Interviewer: The target is a bacterial polymerase nucleotidyl transferase domain-containing protein.

Target sequence: MNQSVAAKKELSSLTSSEREAVQEFARVLRERFGRMVREIILFGSRARGQGDRESDIDILIVMTNLSWEIKRTISELAAVENMKHGVLISTVRYNSATWENPVIKASPFGTAVREQGIWL

Starting nanobody, numbered sequentially rather than by an antibody scheme: EVQLLESGGGEVQPGGSLRLSCAASGFTVGTSIMSWYRQAPGKQREWVSVITSGGITLYAESVKGRFTISRDNAKNTLYLQMSSLRAEDTAVYYCAKIDLKRLGGLAIPIDYWGQGTLVTVKP

Predicted starting complex, target first:
């Protein structure tokens, strides 16, 4: 699937700077961590096409492993993207086993992200 | 006490190269988020480049491919290698330390700045 083209169309609710930041964030994560990155999903109000003047850009990152160092790296990259582009990326991180757990899948959060999220 | 001292600025012809250095004390460069900013005369300060604690580097589009951020952990020093310099690169260049440890768990950047070093690219 052409993730780049699909992400562009679905990201129309983001400003130009916000799209650049989100796309760079996802690209750099995949370059750094390779196949450890299972999914990167925009969720929340921005994925639903809703615009708040100060609402966060909520991104879920699903990783095969989540060490403290990996969490720190993701946090730092989001902060740098925020400073570079003047945007508000906020991250949620899940281990892939937890994200695929049936209880989590059925939860309000798990269903909302899967129904409304935009895969990056 | 966080202290940052930039050096290596000067006059250079277009197309030339310079290496800026930032000697740091009061913290460890190799485990910090370090950044370069610049301020041209009469303009707002702009971000140039960053290196994260884990070694990820990012650049402003205007300098990508021409500038390289790096660090020497043994010397506790940050560098900016500048090449293919242009007149629009004329600015005071500042080293910065970004501290993301803040209240409430969401990182809030805190910049610590040096005094700056002037780079002049002659027309």
């Amino acid at each position: 699937m052409n993730q780049s083209v699909a992400a562009k169309k679905e990201l129309s609710s983001l400003t130009s700077s916000e799209r650049e930041a989100v796309q760079e964030f996802a690209r750099v994560l995949r370059e750094r961590f390779g196949r450890m990155v299972r999914e990167i999903i925009l969720f929340g109000s921005r994925a639903r096409g809703q615009g708040d003047r100060e609402s966060d850009i909520d991104i879920l990152i699903v990783m095969t492993n989540l060490s403290w160092e990996i969490k720190r790296t993701i946090s730092e990259l989001a902060a740098v993207e925020n400073m570079k582009h003047g945007v508000l990326i906020s991250t949620v991180r899940y281990n892939s086993a937890t994200w695929e757990n049936p209880v989590i899948k059925a939860s309000p959060f798990g269903t909302a992200v899967r129904e409304q999220g935009i895969w990056l | 006490e966080v202290q940052l001292l930039e050096s290596g600025g000067g006059e250079v012809q277009p197309g030339g190269s310079l290496r800026l250095s930032c000697a740091a004390s009061g913290f460890t460069v190799g485990t910090s988020i370090m950044s370069w900013y610049r301020q041209a005369p009469g303009k707002q300060r702009e971000w140039v480049s960053v290196i994260t604690s884990g070694g990820i580097t990012l650049y402003a589009e205007s300098v990508k491919g021409r500038f390289t951020i790096s660090r020497d952990n043994a010397k506790n020093t940050l560098y900016l290698q500048m090449s293919s310099l242009r007149a629009e690169d004329t600015a005071v260049y500042y080293c910065a330390k970004i501290d993301l440890k803040r209240l409430g768990g969401l990182a809030i950047p805190i910049d610590y700045w040096g005094q700056g070093t002037l780079v002049t690219v002659k027309p």

All structures and outcomes here are computed predictions, not laboratory measurements.

What does I56D+L100W in the binder do to complex formation?

Designer: Complex formation is predicted to be strongly disfavoured. In the starting binder, I56 in CDR2 rests against target V28 and R32, and L100 in CDR3 against target E76 and A79. The variant has no reliable pose. A charge beside a valine or an oversized ring could each be responsible. The start remains the incumbent, our best design so far.

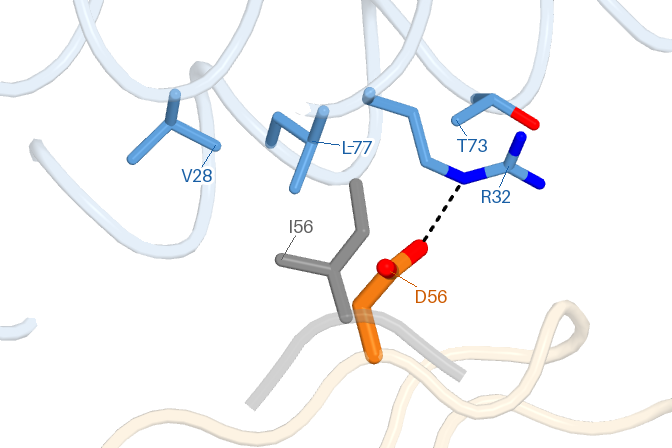
Binder edit I56D, old side chain gray and new orange, with target V28, R32, T73 and L77 in blue. Here and below, any dashes link polar atoms that lie close in one sampled model; only those that persist from model to model count as bonds in the text.

Interviewer: Would G54A+L58V strengthen the binder's grip?

Designer: No, the predicted grip weakens. In the incumbent's CDR2, the G54 backbone hydrogen-bonds to target R32, and L58 touches target V80. Alanine restricts the backbone and valine has less reach, but without a trustworthy pose the cause stays open.

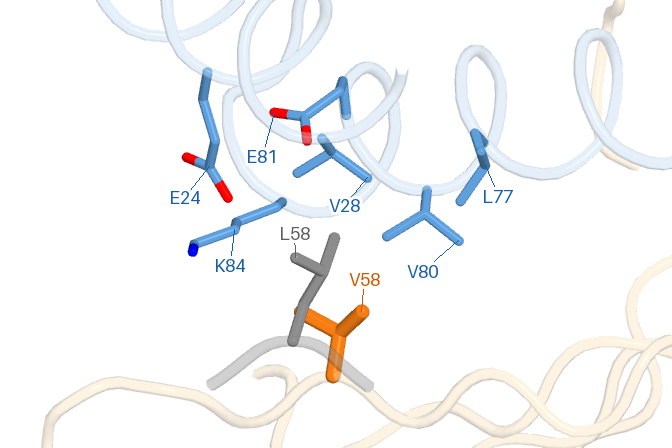
Binder edit L58V near target L77, V80 and K84.

Interviewer: Does I56M+Y59S damage the interface?

Designer: Yes, binding is expected to suffer badly. Methionine replaces the branched side chain lying against target V28 and R32. Binder Y59, also in CDR2, bonds to target K84 through its backbone, which serine could in principle do too. The variant cannot be placed with confidence, so neither edit can be singled out.

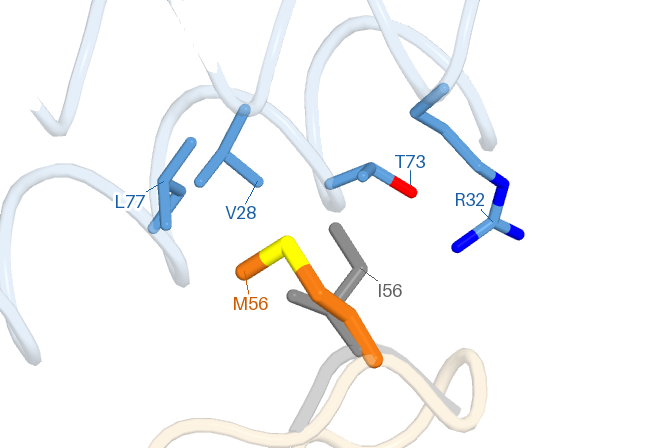
Binder edit I56M, laid onto the earlier pose, near target V28 and R32.

Interviewer: How does I56G+P109V affect recognition of the target?

Designer: Predicted recognition suffers greatly, and no dependable pose emerges. Binder P109 in CDR3 has no steady contact in the incumbent, whereas glycine removes the side chain covering target V28 and R32. Every step replacing I56 fares very poorly, which suggests isoleucine suits that patch, although each includes a second edit.

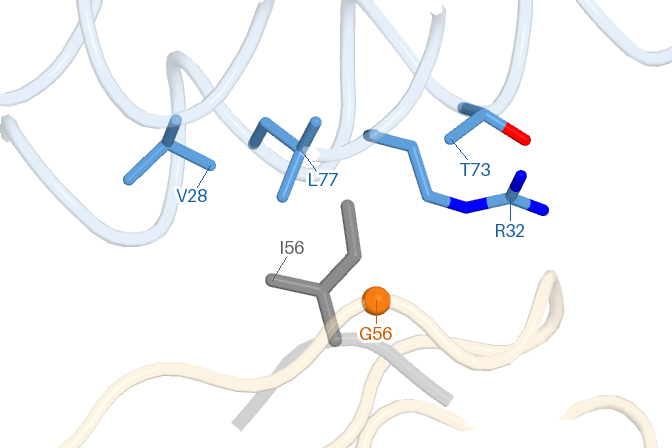
Binder edit I56G near target V28, R32 and L77.

Interviewer: Suppose someone swaps in T31E+L58N. Is that an upgrade?

Designer: No, it is predicted to be a wash, so the incumbent stays. Binder E31 in CDR1 keeps the backbone hydrogen bond to target R72, and binder N58 still meets target V80. The binder's backbone bonds to target R32 and K84 disappear, as does its L100 contact with target A79, apparently at little net cost.

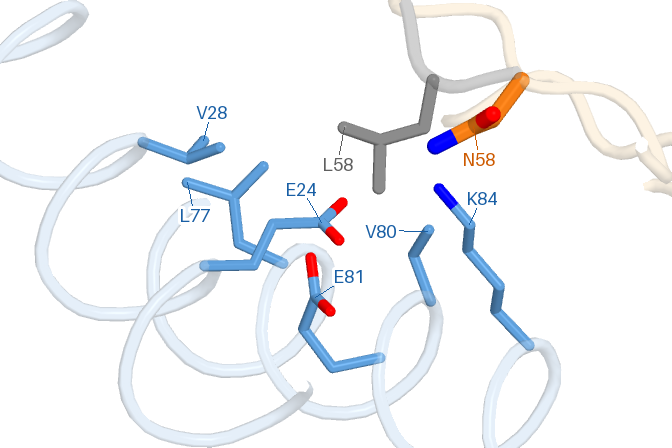
Binder edit L58N near target E24, V80 and K84.

Interviewer: What do you predict for complex formation with I33M+G54F?

Designer: It is predicted to be favoured, and this becomes the incumbent. Binder M33 in CDR1 lies against target E76, as isoleucine does. Binder position 54 trades its backbone bond to target R32 for a ring against target E69 and R72, whose side chains offer nonpolar stems despite their charges. Binder W47, I56 and L100 also gain target V80, L77 and S75, respectively. Broader packing plausibly helps, though the two edits aren't separated.

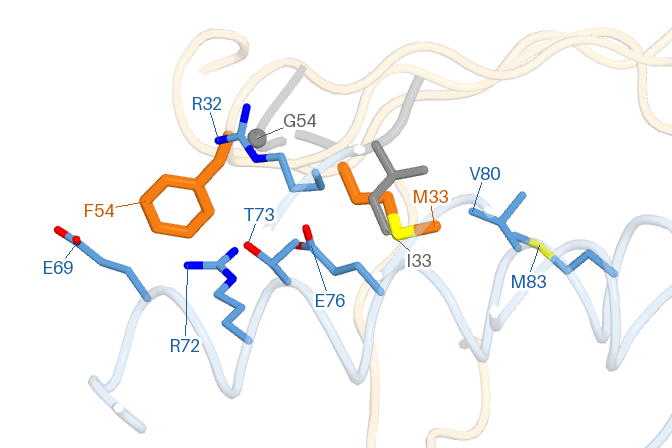
Binder edits I33M+G54F near target E69, R72 and E76.

Interviewer: Would F54W tighten the grip?

Designer: No, the modelled grip weakens, so F54 stays. The larger ring lies against target R32, T73 and E76 instead of E69 and R72. Binder S53 loses a hydrogen bond to target R72, binder Y59 its bond to target K84, and binder W47 its contact with target V80. Accommodating tryptophan seems to unsettle the wider interface.

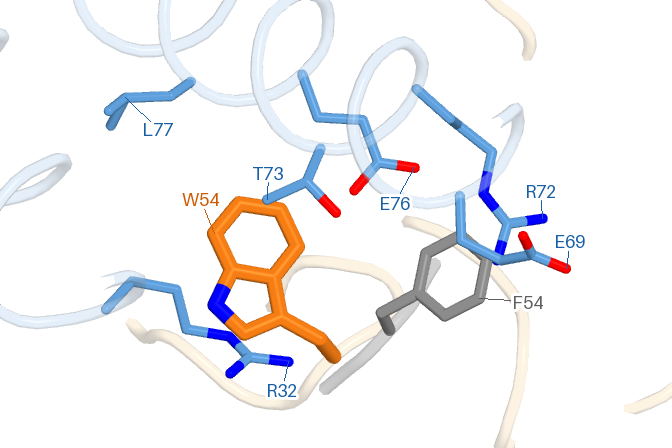
Binder edit F54W near target R32, T73 and E76.

Interviewer: Can you tell me whether L58F+R102P+G105N harms the interface?

Designer: Predicted binding benefits, and all three edits carry forward. Binder F58 reaches target L77 as well as V80. In CDR3, P102 gives up arginine's hydrogen bond to target S75 but removes a positive charge near target R93. Binder N105 keeps the backbone pairing with target T91, adding a backbone bond to target S90 and packing against target V92. The pose also shifts, so credit is hard to divide.

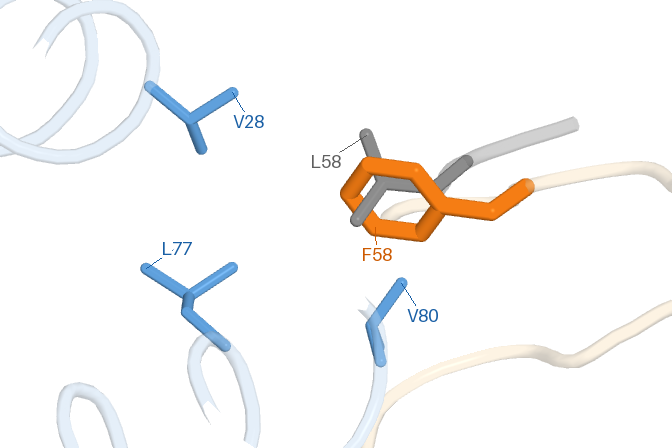
Binder edit L58F near target V28, L77 and V80.

Interviewer: Help me understand what F58L+G104A+N105H does to recognition.

Designer: Computed recognition suffers severely. Binder L58 keeps target V80 but loses L77, and A104 in CDR3 only grazes target N82. Binder H105 rests on target L88, abandoning asparagine's contacts with target S90, T91 and V92. Losing that attachment to the strand is a plausible cause.

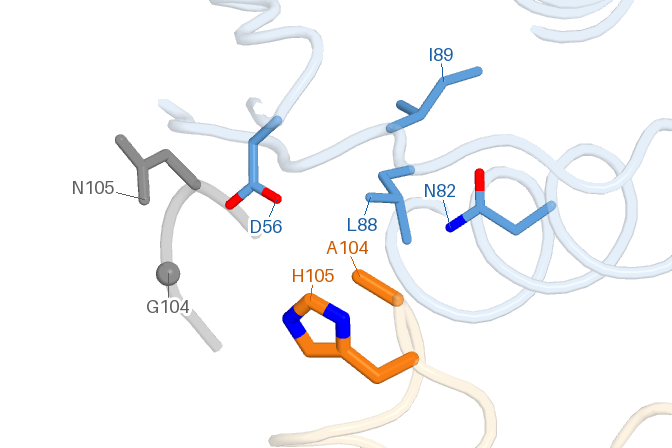
Binder edits G104A+N105H, with the old binder laid onto the new pose, near target N82 and L88.

Interviewer: Would swapping in S53R+L106I be an upgrade?

Designer: No, it is a large predicted downgrade. Binder S53 in CDR2 hydrogen-bonds to target E76 through both backbone and side chain. Arginine instead forms salt bridges with target E69 and E76, but sits near the positive target R72. Binder T31 also loses its bond to that arginine, while I106 in CDR3 retains contact with target S90. Repulsion and crowding may outweigh the salt bridges.

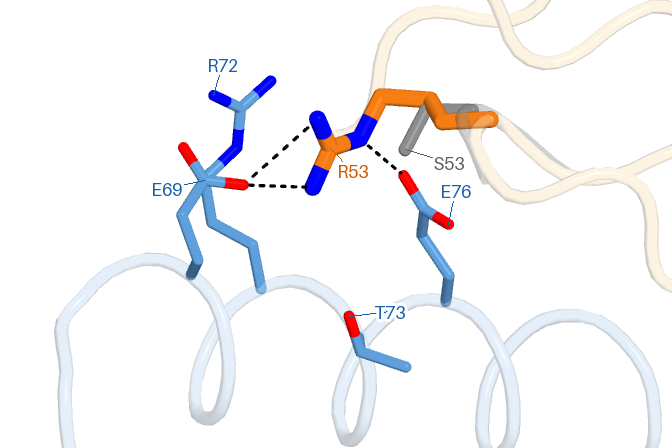
Binder edit S53R near target E69, R72 and E76.

Interviewer: What happens to complex formation with T31S+T52I+G104A?

Designer: It is predicted to be disfavoured. Binder S31 keeps the backbone bond to target R72, and binder A104 makes no lasting contact. In CDR2, I52 presses against target E76, which threonine only brushes. Nearby, binder F54 loses target R32, E76 and L77 while gaining E69. Other contacts form too, so the explanation is unclear.

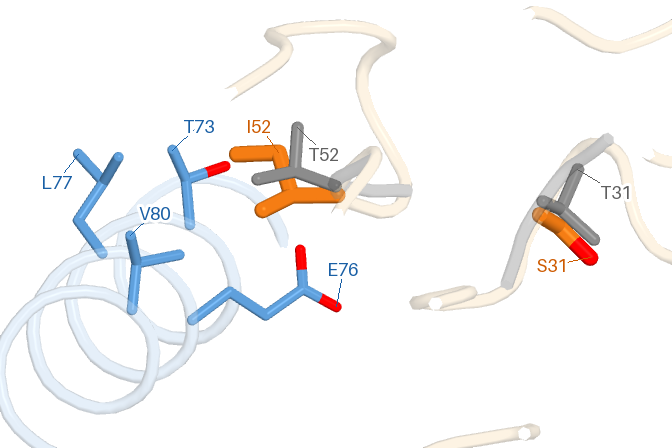
Binder edits T31S+T52I near target T73, E76 and V80.

Interviewer: Does F58I+N105S give a stronger hold?

Designer: No, the predicted hold is far weaker. Binder I58 keeps target V80 but misses L77, and binder S105 makes no steady contact, giving up target S90, T91 and V92. Binder L106 gains target N82, seemingly too little to compensate. Again, losses at binder positions 58 and 105 come together.

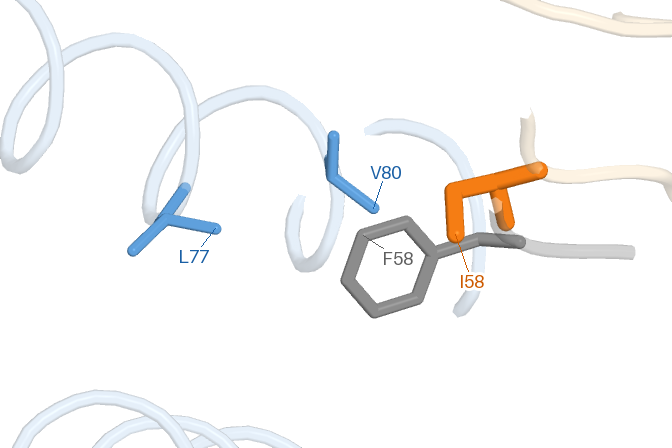
Binder edit F58I near target L77 and V80.

Interviewer: Is D111F damaging to the interface?

Designer: No, binding is expected to benefit, making this the incumbent. Binder D111 in CDR3 has no stable contact, while phenylalanine lightly touches target M83. Binder F58 gains target V28 and binder N105 settles against target S90 and T91, although binder W47 loses target M83. This edit stands alone, so it earns the credit. A nonpolar ring should suit methionine, but with so light a contact, the benefit may be partly indirect.

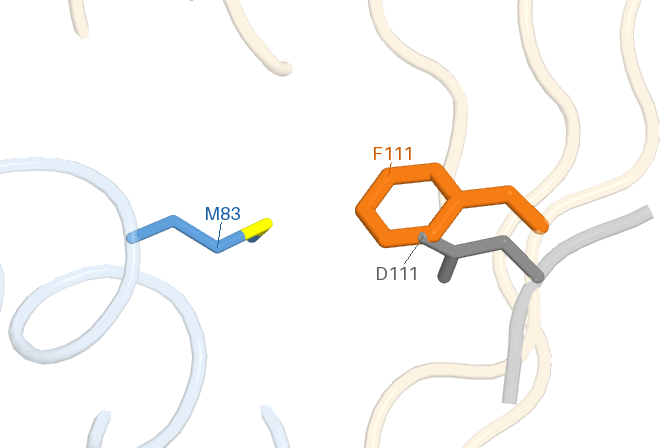
Binder edit D111F near target M83.

Interviewer: I wonder how F58L+I98V affects recognition.

Designer: Predicted recognition improves, and both edits join the incumbent. Binder L58 keeps target V80 and exchanges V28 and L77 for E24. The smaller V98 in CDR3 still touches target M83, which now also meets binder M33 and framework residues Y37 and W47. Binder F54 loses some packing, but enclosing that methionine may matter more. Since leucine is acceptable at 58 here, the earlier setbacks on replacing F58 may owe more to losing N105.

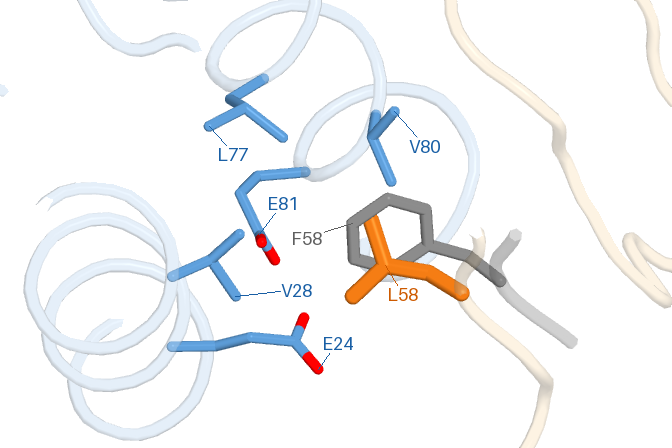
Binder edit F58L near target E24, L77 and V80.

Interviewer: Suppose M33K+S53Y+A107H goes in. Is binding upgraded?

Designer: No, the prediction is a steep downgrade, with no credible pose. In the incumbent, M33 touches target E76 and M83, S53 hydrogen-bonds to target R72 and E76, and A107 in CDR3 sits against target S75. Burying a lysine or forcing rings into small spaces could each disrupt that fit.

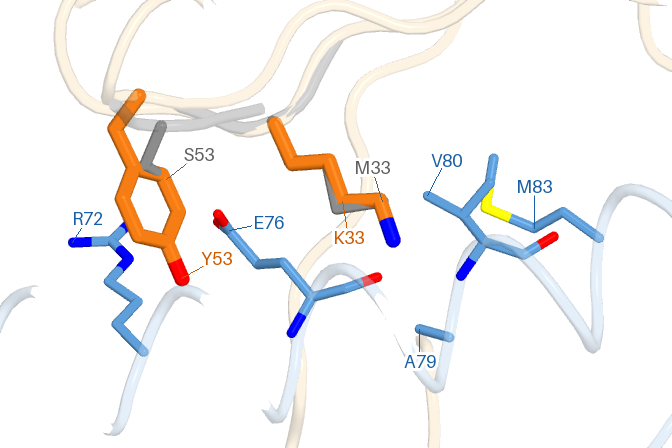
Binder edits M33K+S53Y, laid onto the earlier pose, near target R72, E76 and M83.

Interviewer: What is the outcome of S53T for complex formation?

Designer: It is predicted to be essentially unaffected, so the incumbent keeps serine. Threonine retains a hydroxyl and both hydrogen bonds to target E76. The bond to target R72 goes, as does binder L58's contact with target E24, suggesting that those two are dispensable.

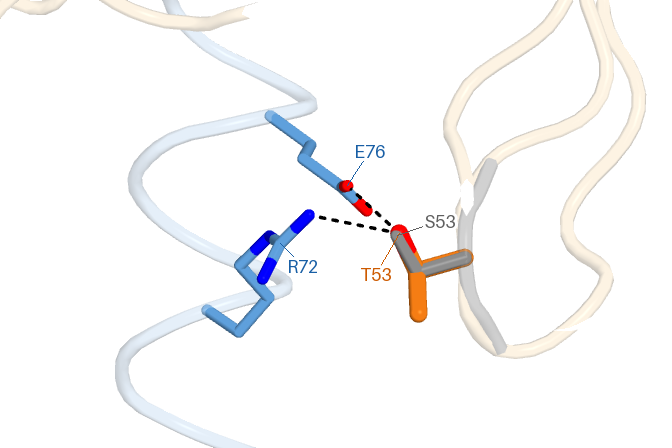
Binder edit S53T near target R72 and E76.

Interviewer: Would M33H+L100K+L106D strengthen the grip?

Designer: No, the computed grip weakens drastically. The incumbent's M33 lies against target E76 and M83, its L100 against target S75 and E76, and its L106 against target D56, L88 and S90. All three become polar or charged, and aspartate could repel target D56. The variant's pose is too uncertain to confirm any of this as the cause.

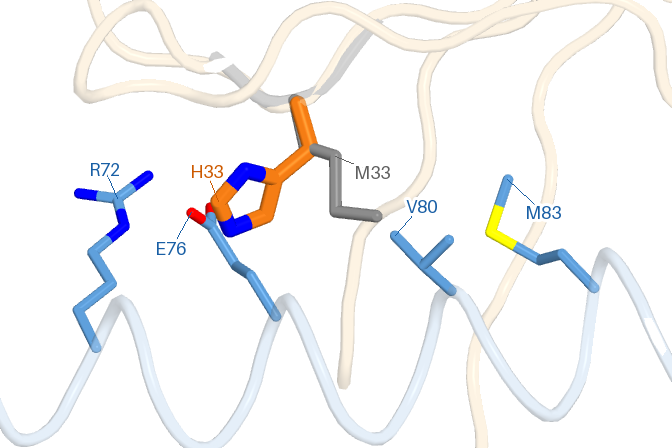
Binder edit M33H, laid onto the earlier pose, near target E76 and M83.

Interviewer: Which design comes out best overall?

Designer: The one carrying I33M+G54F+I98V+R102P+G105N+D111F, with position 58 back at leucine. It is predicted to bind far better than the start, and its interface is modelled with confidence.

Its sequence: EVQLLESGGGEVQPGGSLRLSCAASGFTVGTSMMSWYRQAPGKQREWVSVITSFGITLYAESVKGRFTISRDNAKNTLYLQMSSLRAEDTAVYYCAKVDLKPLGNLAIPIFYWGQGTLVTVKP

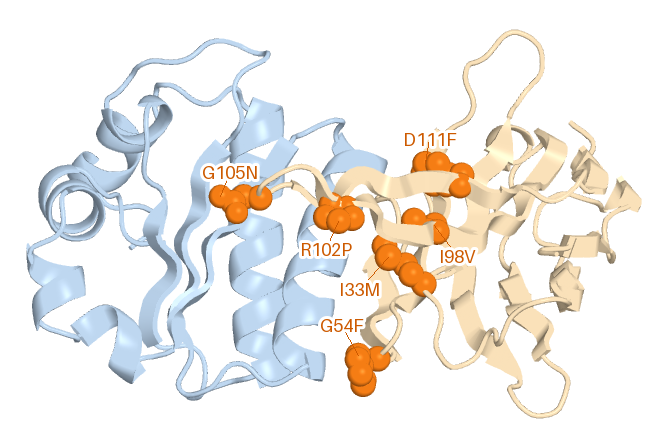
The whole final complex, target pale blue and binder pale orange, with side chains that differ from the start as orange spheres.

Interviewer: What does this target want from a binder?

Designer: The predictions favour nonpolar packing across the target's helices, held by a few hydrogen bonds. Target M83 is surrounded by binder M33, Y37, W47, V98, P109 and F111. In CDR2, they favour a small hydroxyl side chain at 53 for target E76, phenylalanine at 54 against target E69 and R72, and isoleucine at 56 against target V28, R32 and L77. Binder V50 and L58 cover target V80, with some latitude at 58. In CDR3, they favour N105 pairing its backbone with target T91, and leucines at 100 and 106 against the target's helix and strand.

They argue against tryptophan at binder position 54. Less certainly, because those edits come in groups, they also argue against replacing binder I56 or N105, putting bulky residues at 53, and introducing charges at 33, 100 or 106. Several charged target residues are met here by nonpolar packing, so an opposite charge on the binder is no guarantee of better predicted binding.